Antibody Fv design against 7,8-dihydroneopterin aldolase

The target is 7,8-dihydroneopterin aldolase from Chitinophagaceae.

Target sequence: MFSIELKNLRFFSAHGIYEEERVLGNLYCVNCTVAFPEPEGIIERIEDTVNYQRIFEIIRDRMNNPTPLLETVCMNIGKDIQESFPQLKSIRLSIEKEHPPVEGFEGVFCVTWNKEYQ

Starting Fv, numbered sequentially along each chain: VH: QVQLQQSGPGLVKPSQTLSLTCAISGDSISSKVVVLNWIRQSPSRGLEWLGRILVKPEDGNDYALSVKSRITINPDTSKNQFSLQLNSVTPEDTAVYYCARRGADNGPNFSIWGQGTLVTVSS VL: DIQMTQSPSSLSASVGDRVTITCRASQTIYWYVAWYQQKPGKAPKLLIYAASFLLSGVPSRFSGSGSGTDFTLTISSLQPEDFATYYCQQSSRRTTFGQGTKVEIK

Predicted structure:
Amino acid sequence: MFSIELKNLRFFSAHGIYEEERVLGNLYCVNCTVAFPEPEGIIERIEDTVNYQRIFEIIRDRMNNPTPLLETVCMNIGKDIQESFPQLKSIRLSIEKEHPPVEGFEGVFCVTWNKEYQ
Amino acid sequence: QVQLQQSGPGLVKPSQTLSLTCAISGDSISSKVVVLNWIRQSPSRGLEWLGRILVKPEDGNDYALSVKSRITINPDTSKNQFSLQLNSVTPEDTAVYYCARRGADNGPNFSIWGQGTLVTVSS
Amino acid sequence: DIQMTQSPSSLSASVGDRVTITCRASQTIYWYVAWYQQKPGKAPKLLIYAASFLLSGVPSRFSGSGSGTDFTLTISSLQPEDFATYYCQQSSRRTTFGQGTKVEIK
Repeated sequence: MFSIELKNLRFFSAHGIYEEERVLGNLYCVNCTVAFPEPEGIIERIEDTVNYQRIFEIIRDRMNNPTPLLETVCMNIGKDIQESFPQLKSIRLSIEKEHPPVEGFEGVFCVTWNKEYQ
Repeated sequence: QVQLQQSGPGLVKPSQTLSLTCAISGDSISSKVVVLNWIRQSPSRGLEWLGRILVKPEDGNDYALSVKSRITINPDTSKNQFSLQLNSVTPEDTAVYYCARRGADNGPNFSIWGQGTLVTVSS
Repeated sequence: DIQMTQSPSSLSASVGDRVTITCRASQTIYWYVAWYQQKPGKAPKLLIYAASFLLSGVPSRFSGSGSGTDFTLTISSLQPEDFATYYCQQSSRRTTFGQGTKVEIK
């Protein structure tokens, strides 16, 4: 079983339901891990593995489309990745919002989405 | 590409209303969340943000405290434009006025600027 | 309102110099900072947003850093076209700008 990780992808986007979020935007940190079975034989060609550039493009396109809920963003990214790479056995995706517009909030808000496939 | 074209008179008499229009090409102001801003610049005060509107949903307006009692910013979605009205002007309102907005997809609020309009308030 | 104080107000530099301009906010603005270049008779041109994100098409010699209250614009090797006035801006609620830094030929 191989895992491929895209770590600490930074985006500036206007996701969220609050007016301030739509006006100001926010910084997001995205982490993505996908897992797929070892093919027969040694991997020597890009078509024998999962192309991380394509995964990045899927993430980038969805993160650049302002969406009210981060859960929706996660689900859409996951759906698009699975459609592009049906051999995947699992997808783990997290989207961290750096500055939630909540009075007194001194941390980060993170949505994590995990999916396993048969 | 999204572009902003400003229009309006360059000379306004004291106590009258300054009125400017910003026309948008390459994107619709009614199709998604769009933040539309007015900024002015004078030698004595530098760059001053005047206010913004949020076209969708309506009523995301906010104005700088210094002009809040005198300013109105309105969309005109049928003409794909937005306007600035500043009432009861004085010579201290003499400045170059700019409109500014976010790019077509996503990004920072002031990535696209109009060409600027010098407005002189004088008798 | 949040005050943005730039330093220096002006500087003289030669082509090839490393130039650093600083900006201080009167209260924390996290990473809500943008930097602009303005040449006479032109609108300000956005260079950097969210403290460190370079706008597409801006030369890589420009960089931004900082968080909280202290922010820096750096030009790693000054070019002839970089002689201009630079502004910082807090891009949070009720946006305010710094007073500007004029970069002149030495």

All structures and binding effects described here are computed predictions, not measurements.

Trial 1. VL Ser52 to Asp, in CDR-L2, is predicted to strengthen binding. The serine's hydrogen bond to target Arg10 becomes a salt bridge, and this pairing of opposite charges probably explains the gain. Elsewhere, VH Arg52 and VH Leu54 reach target Glu19, while VL Tyr32 loses a hydrogen bond to the target Gly25 backbone. This design becomes the parent.

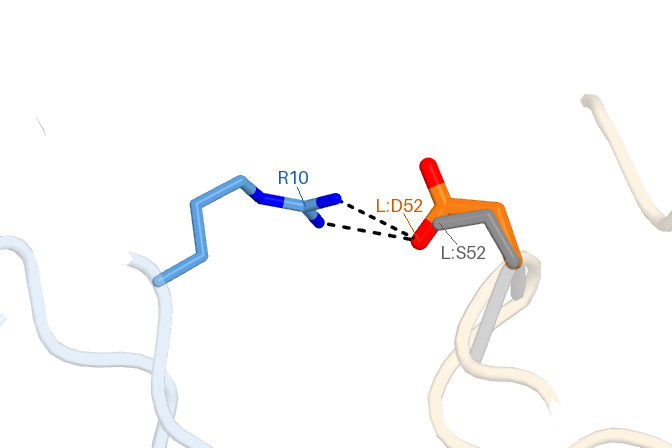
VL Ser52 to Asp beside target Arg10, with the old side chain gray, the new one orange and the target blue. Only one of the repeated predictions is pictured each time, with dashes for its possible hydrogen bonds; only those that persist from model to model count as bonds in the text.

Trial 2. VH Lys56 to Ser (CDR-H2) and VL Ser92 to Gly (CDR-L3) together have a positive predicted effect. VH position 56 has no stable target contact before or after, and VL position 92 still only grazes target Leu24, so the contacts do not explain the gain. Both replacements are carried forward.

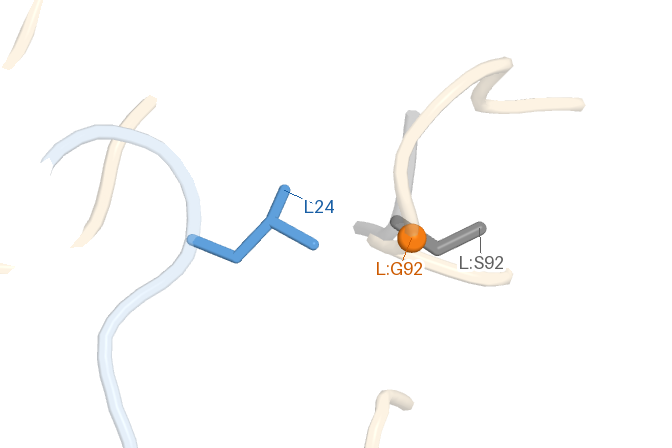
VL Ser92 to Gly beside target Leu24.

Trial 3. VL Phe53 to Tyr (CDR-L2) with VL Gly92 to Tyr is predicted to weaken binding greatly. VL Phe53 rests against target Arg10, Phe11, Phe12 and Leu27. Tyrosine there hydrogen-bonds to the arginine but leaves both phenylalanines, plausibly a poor trade. VL Tyr92 adds little contact, and VH Asn109 loses its hydrogen bond to the target Val23 backbone. Either replacement could be responsible, and neither is kept.

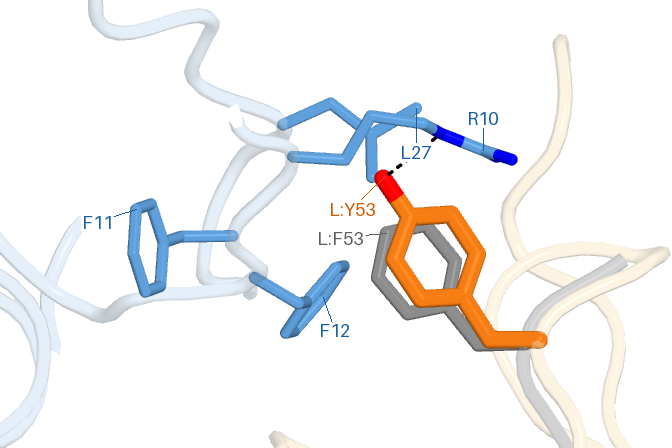
VL Phe53 to Tyr with target Arg10, Phe11, Phe12 and Leu27.

Trial 4. For VL Tyr30 to Ser (CDR-L1) with VL Ser91 to Phe (CDR-L3), the predicted effect is negative. The short serine gives up tyrosine's packing against target His99, a possible cause, while VL position 91 still only skims target Leu24. VL Ala50 also trades target Phe12 for Leu27. The parent stays.

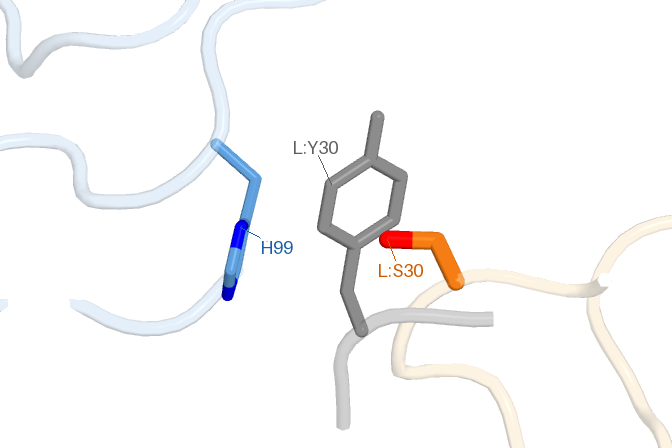
VL Tyr30 to Ser beside target His99.

Trial 5. VH Arg52 to Asn (CDR-H2) with VL Asp52 to Ser has a strongly negative predicted effect. The shorter asparagine hardly reaches target Val23, where arginine packs, and serine forfeits the salt bridge to target Arg10. The two losses cannot be separated, and both replacements are dropped.

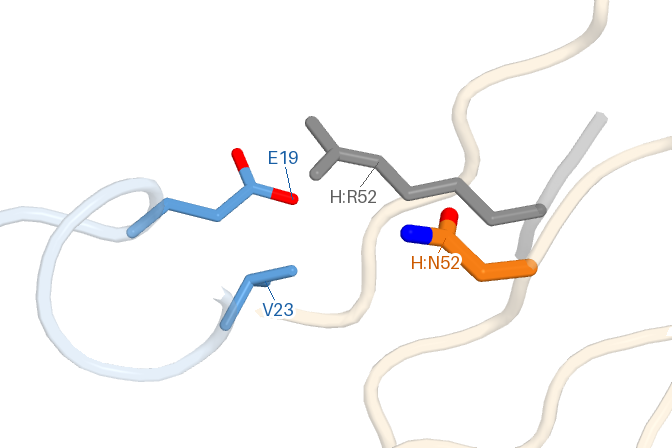
VH Arg52 to Asn with target Glu19 and Val23.

Trial 6. Combining VL Asp52 to Ala with VL Ser91 to Asn is predicted to weaken binding sharply. Alanine cannot pair with target Arg10. VL position 91 remains marginal to target Leu24, and VL Tyr32 loses its packing there. The missing salt bridge is again a likely contributor. The parent stands.

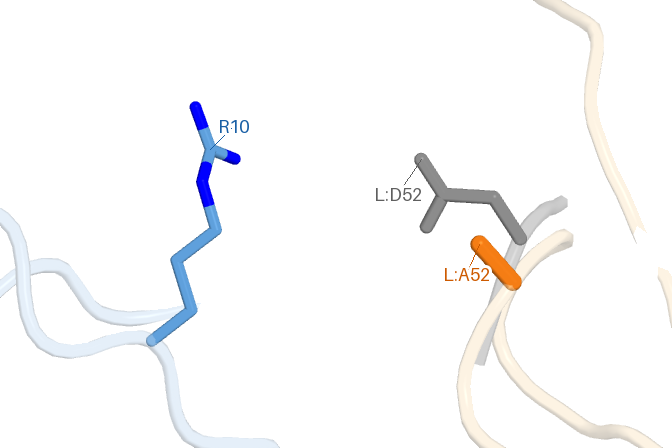
VL Asp52 to Ala beside target Arg10.

Trial 7. VL Asp52 to His, made alone, has a negative predicted effect. Histidine merely brushes target Arg10 and Leu27, with no salt bridge. Both serine and histidine now trail aspartate in single comparisons, suggesting that negative charge matters more than polarity alone. Aspartate stays.

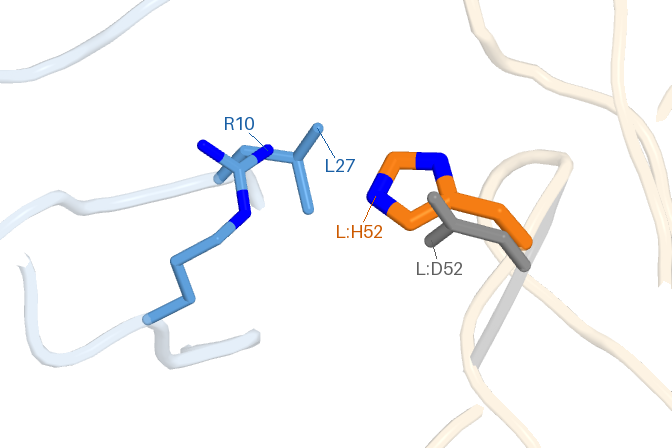
VL Asp52 to His with target Arg10 and Leu27.

Trial 8. VL Tyr30 to Leu leaves predicted binding about the same. Leucine preserves the packing against target His99, and VL Tyr32 regains its hydrogen bond to the target Gly25 backbone. A sizeable side chain seems sufficient, even without a ring. The parent keeps tyrosine.

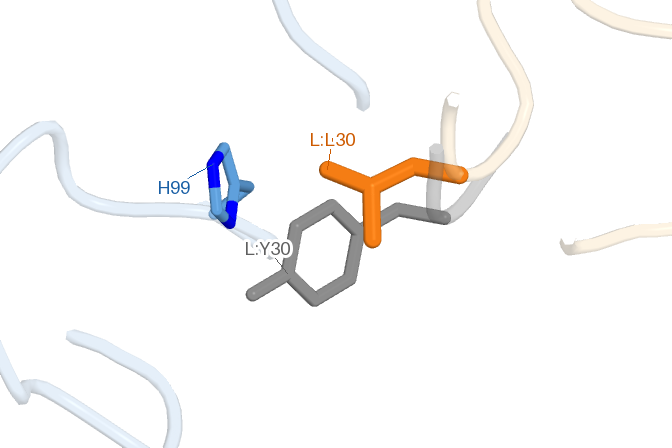
VL Tyr30 to Leu beside target His99.

Trial 9. VH Val33 to Tyr (CDR-H1) with VL Trp31 to Tyr (CDR-L1) is predicted to strengthen binding. Where valine scarcely reaches target Arg22, the longer VH Tyr33 lies against target Arg22 and Pro66. VL Tyr31 retains tryptophan's contacts with target Phe12, Asn26, Leu27 and His99, and adds a hydrogen bond to that leucine's backbone. VL Tyr32 gains contacts with target Phe12 and Gly25, although VH Val35 leaves target Val23 and VH Leu54 leaves target Glu19. Either replacement may supply the benefit, and both enter the parent.

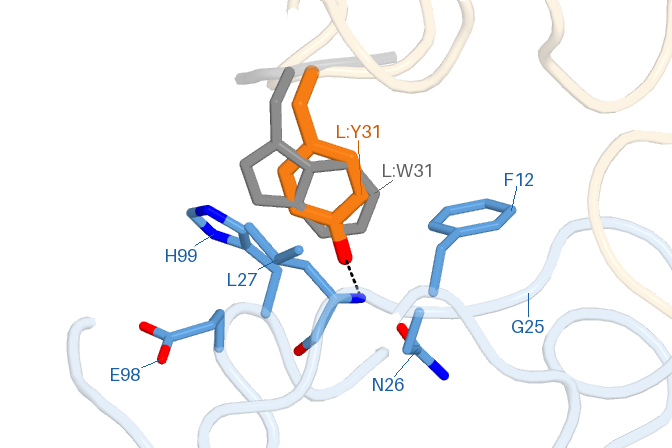
VL Trp31 to Tyr among target residues including Phe12, Asn26, Leu27 and His99.

Trial 10. For VH Pro57 to Met with VH Asn61 to Pro, both in CDR-H2, the predicted effect is neutral. VH position 57 switches from target Arg22 to Glu19, and VH position 61 loses a faint contact with that glutamate. VH Asp59 gives up a salt bridge to target Arg22 and approaches the like-charged target Glu19. That looks unfavorable, so the contacts leave the outcome unexplained. Neither replacement is kept.

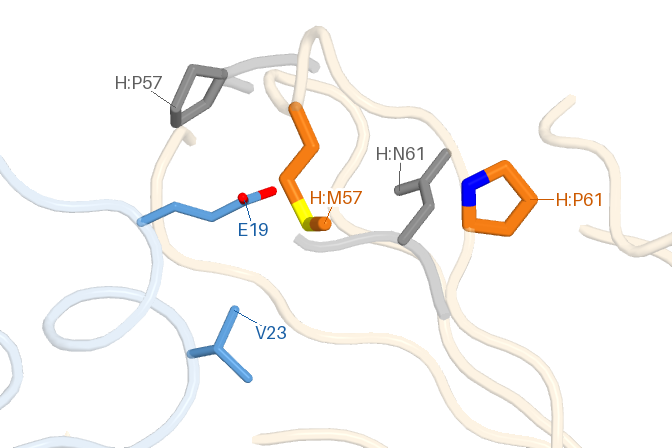
VH Pro57 to Met and VH Asn61 to Pro with target Glu19 and Val23, the old binder overlaid on the new pose.

Trial 11. VL Tyr32 to Lys (CDR-L1) with VL Phe53 to Tyr is predicted to weaken binding. Lysine forms a salt bridge with target Glu20 but sacrifices packing against target Phe12 and Leu24 and the hydrogen bond to target Gly25. VL Tyr53 hydrogen-bonds to the target Phe11 backbone, yet both it and VL Tyr31 leave target Phe12. The new polar contacts apparently fail to repay the lost packing. The parent stays.

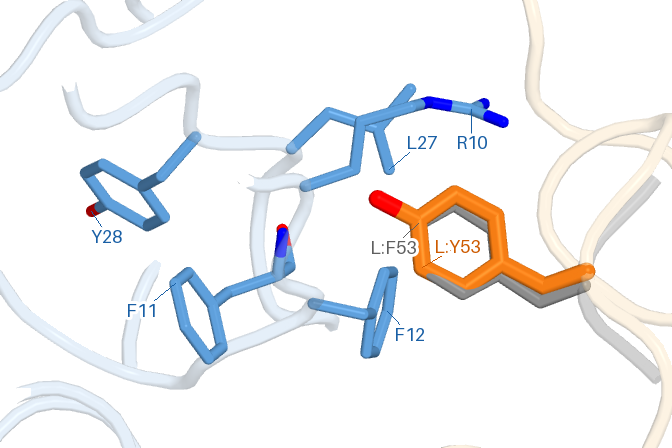
VL Phe53 to Tyr with target Arg10, Phe11, Phe12, Leu27 and Tyr28.

Trial 12. The predicted effect of VL Phe53 to Asn is strongly negative. Packing across target Arg10, Phe11, Phe12 and Leu27 shrinks to a glancing contact with the leucine, and VL Tyr31 and VH Asn106 also lose contacts. A small amide probably cannot cover this largely hydrophobic strand surface. Phenylalanine is retained.

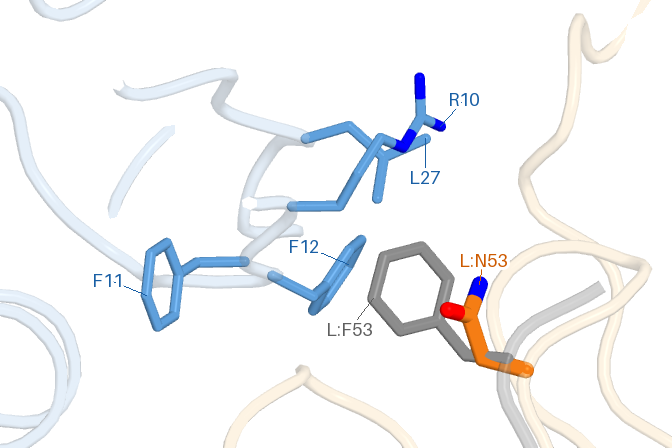
VL Phe53 to Asn with target Arg10, Phe11, Phe12 and Leu27.

Trial 13. In CDR-H2, VH Leu54 to Phe with VH Gly60 to Asp is predicted to weaken binding. Phenylalanine meets target Val23 as leucine does. Glycine's backbone hydrogen bond with target Glu19 gives way to neighboring negative charges, and packing against target Arg22, Asn26 and Pro66 thins elsewhere. Repulsion is a plausible cause, though not isolated. The parent is unchanged.

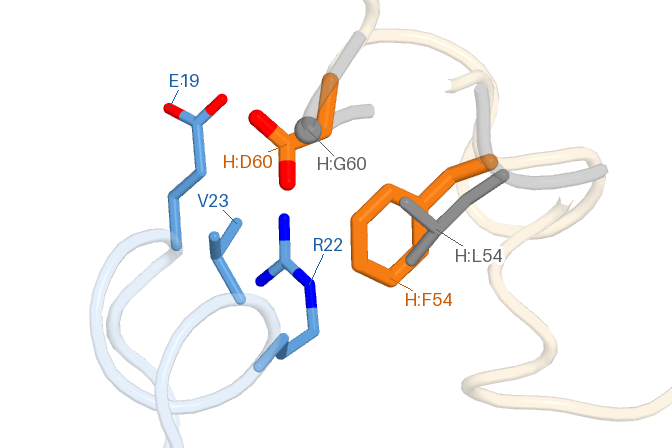
VH Gly60 to Asp and VH Leu54 to Phe with target Glu19, Arg22 and Val23.

Trial 14. VH Asp105 to Asn, in CDR-H3, makes essentially no difference to predicted binding. Both residues only graze target Asn64, so the charge seems unimportant here. The replacement is not adopted.

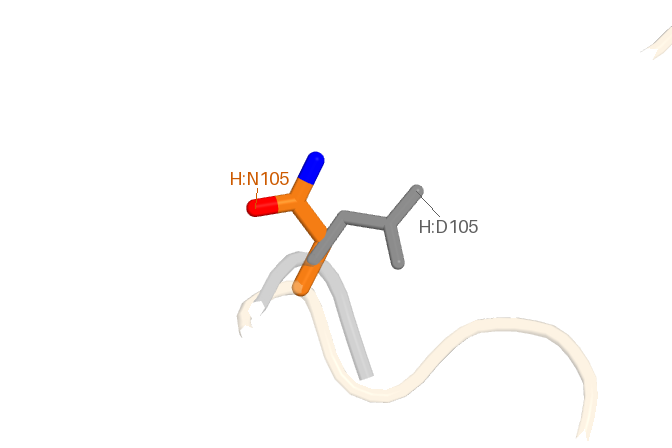
VH Asp105 to Asn, with no target residue close enough to draw.

Trial 15. VL Tyr30 to Phe with VL Ala50 to Met (CDR-L2) is predicted to weaken binding greatly. Phenylalanine keeps the contact with target His99. Methionine extends alanine's contact with target Phe12 to target Asn26 and Leu27, while VL Tyr31 loses its packing against the first two and its hydrogen bond to the third. The larger side chain may be crowding out its neighbor. Both replacements are discarded.

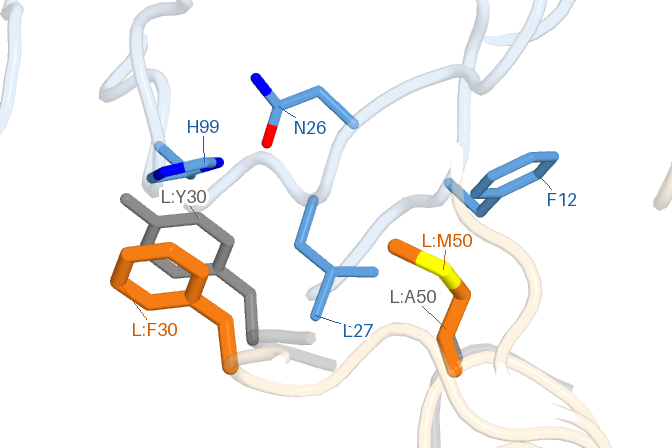
VL Ala50 to Met and VL Tyr30 to Phe with target Phe12, Asn26, Leu27 and His99.

Trial 16. VH Arg102 to Pro (CDR-H3) with VL Gly92 to Leu has a negative predicted effect. Arginine hydrogen-bonds to the backbone of target Arg22 and Val23, near a helix end, whereas proline has no donor and makes no stable contact. Leucine now packs against target Leu24, amid mixed changes elsewhere. The lost hydrogen bonds may outweigh the gains. The parent stays.

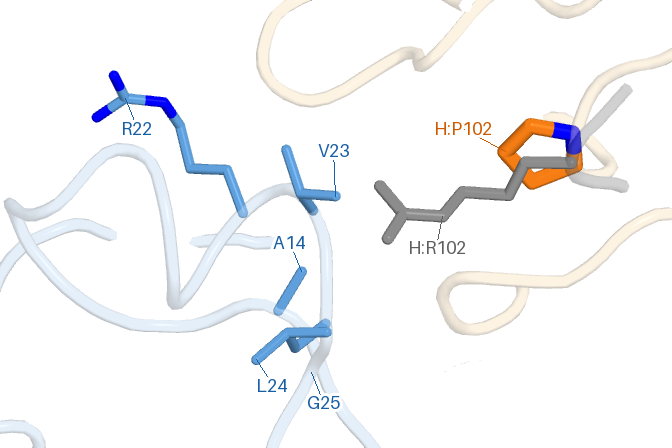
VH Arg102 to Pro with target Ala14, Arg22, Val23, Leu24 and Gly25.

Trial 17. For VH Arg102 to Leu with VL Phe53 to Tyr, the predicted effect is strongly negative. The complex cannot be modelled reliably, so the new contacts are unknown. Leucine's side chain cannot replace arginine's hydrogen bonds, but either replacement may contribute. Neither is kept.

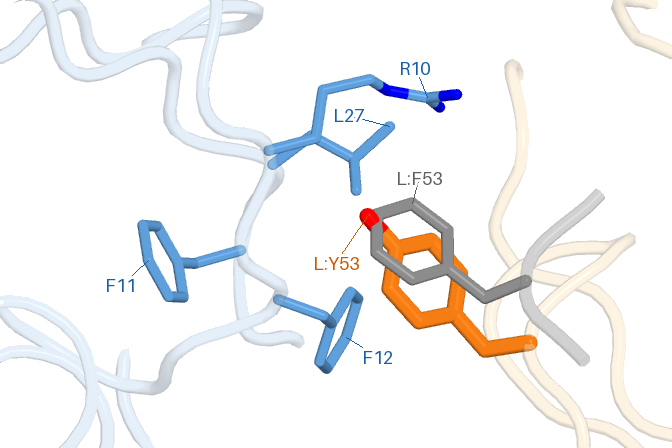
VL Phe53 to Tyr with target Arg10, Phe11, Phe12 and Leu27.

The best design is the parent from trial 9, carrying VH Val33 to Tyr, VH Lys56 to Ser, VL Trp31 to Tyr, VL Ser52 to Asp and VL Ser92 to Gly. Its predicted binding is far better than the starting design's, and its interface is modelled with moderate confidence.

Final sequence: VH: QVQLQQSGPGLVKPSQTLSLTCAISGDSISSKYVVLNWIRQSPSRGLEWLGRILVSPEDGNDYALSVKSRITINPDTSKNQFSLQLNSVTPEDTAVYYCARRGADNGPNFSIWGQGTLVTVSS VL: DIQMTQSPSSLSASVGDRVTITCRASQTIYYYVAWYQQKPGKAPKLLIYAADFLLSGVPSRFSGSGSGTDFTLTISSLQPEDFATYYCQQSGRRTTFGQGTKVEIK

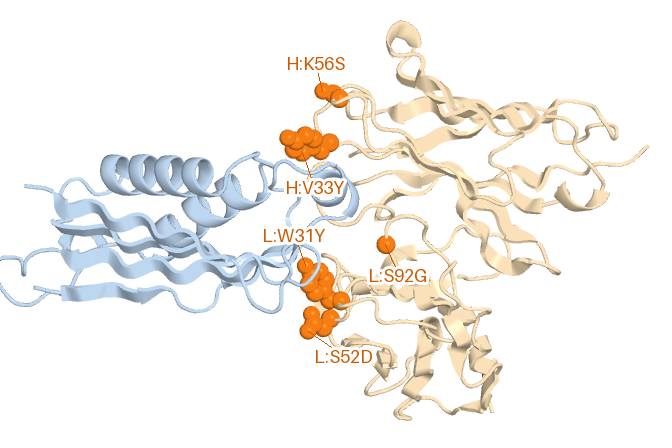
The final complex, with the target pale blue, the binder pale orange and side chains that differ from the start as orange spheres.

Against this target, the predictions most clearly favor a negative charge at VL 52, facing target Arg10, and phenylalanine at VL 53, covering target Phe11, Phe12 and Leu27. Tyrosine or leucine at VL 30 serves against target His99. Paired replacements give less direct support for tyrosines at VL 31 and VL 32, which combine packing with hydrogen bonds to the target backbone, and for a small residue at VL 50.

Along the target helix from Glu19 to Leu24, the evidence also comes from pairs. The predictions favor tyrosine at VH 33 against target Arg22, a long arginine at VH 52 against target Val23, and arginine at VH 102 to bond with the helix backbone. They argue against an acid at VH 60 beside target Glu19, added bulk at VL 50, and trading the aromatic packing around target Phe12 for polar contacts.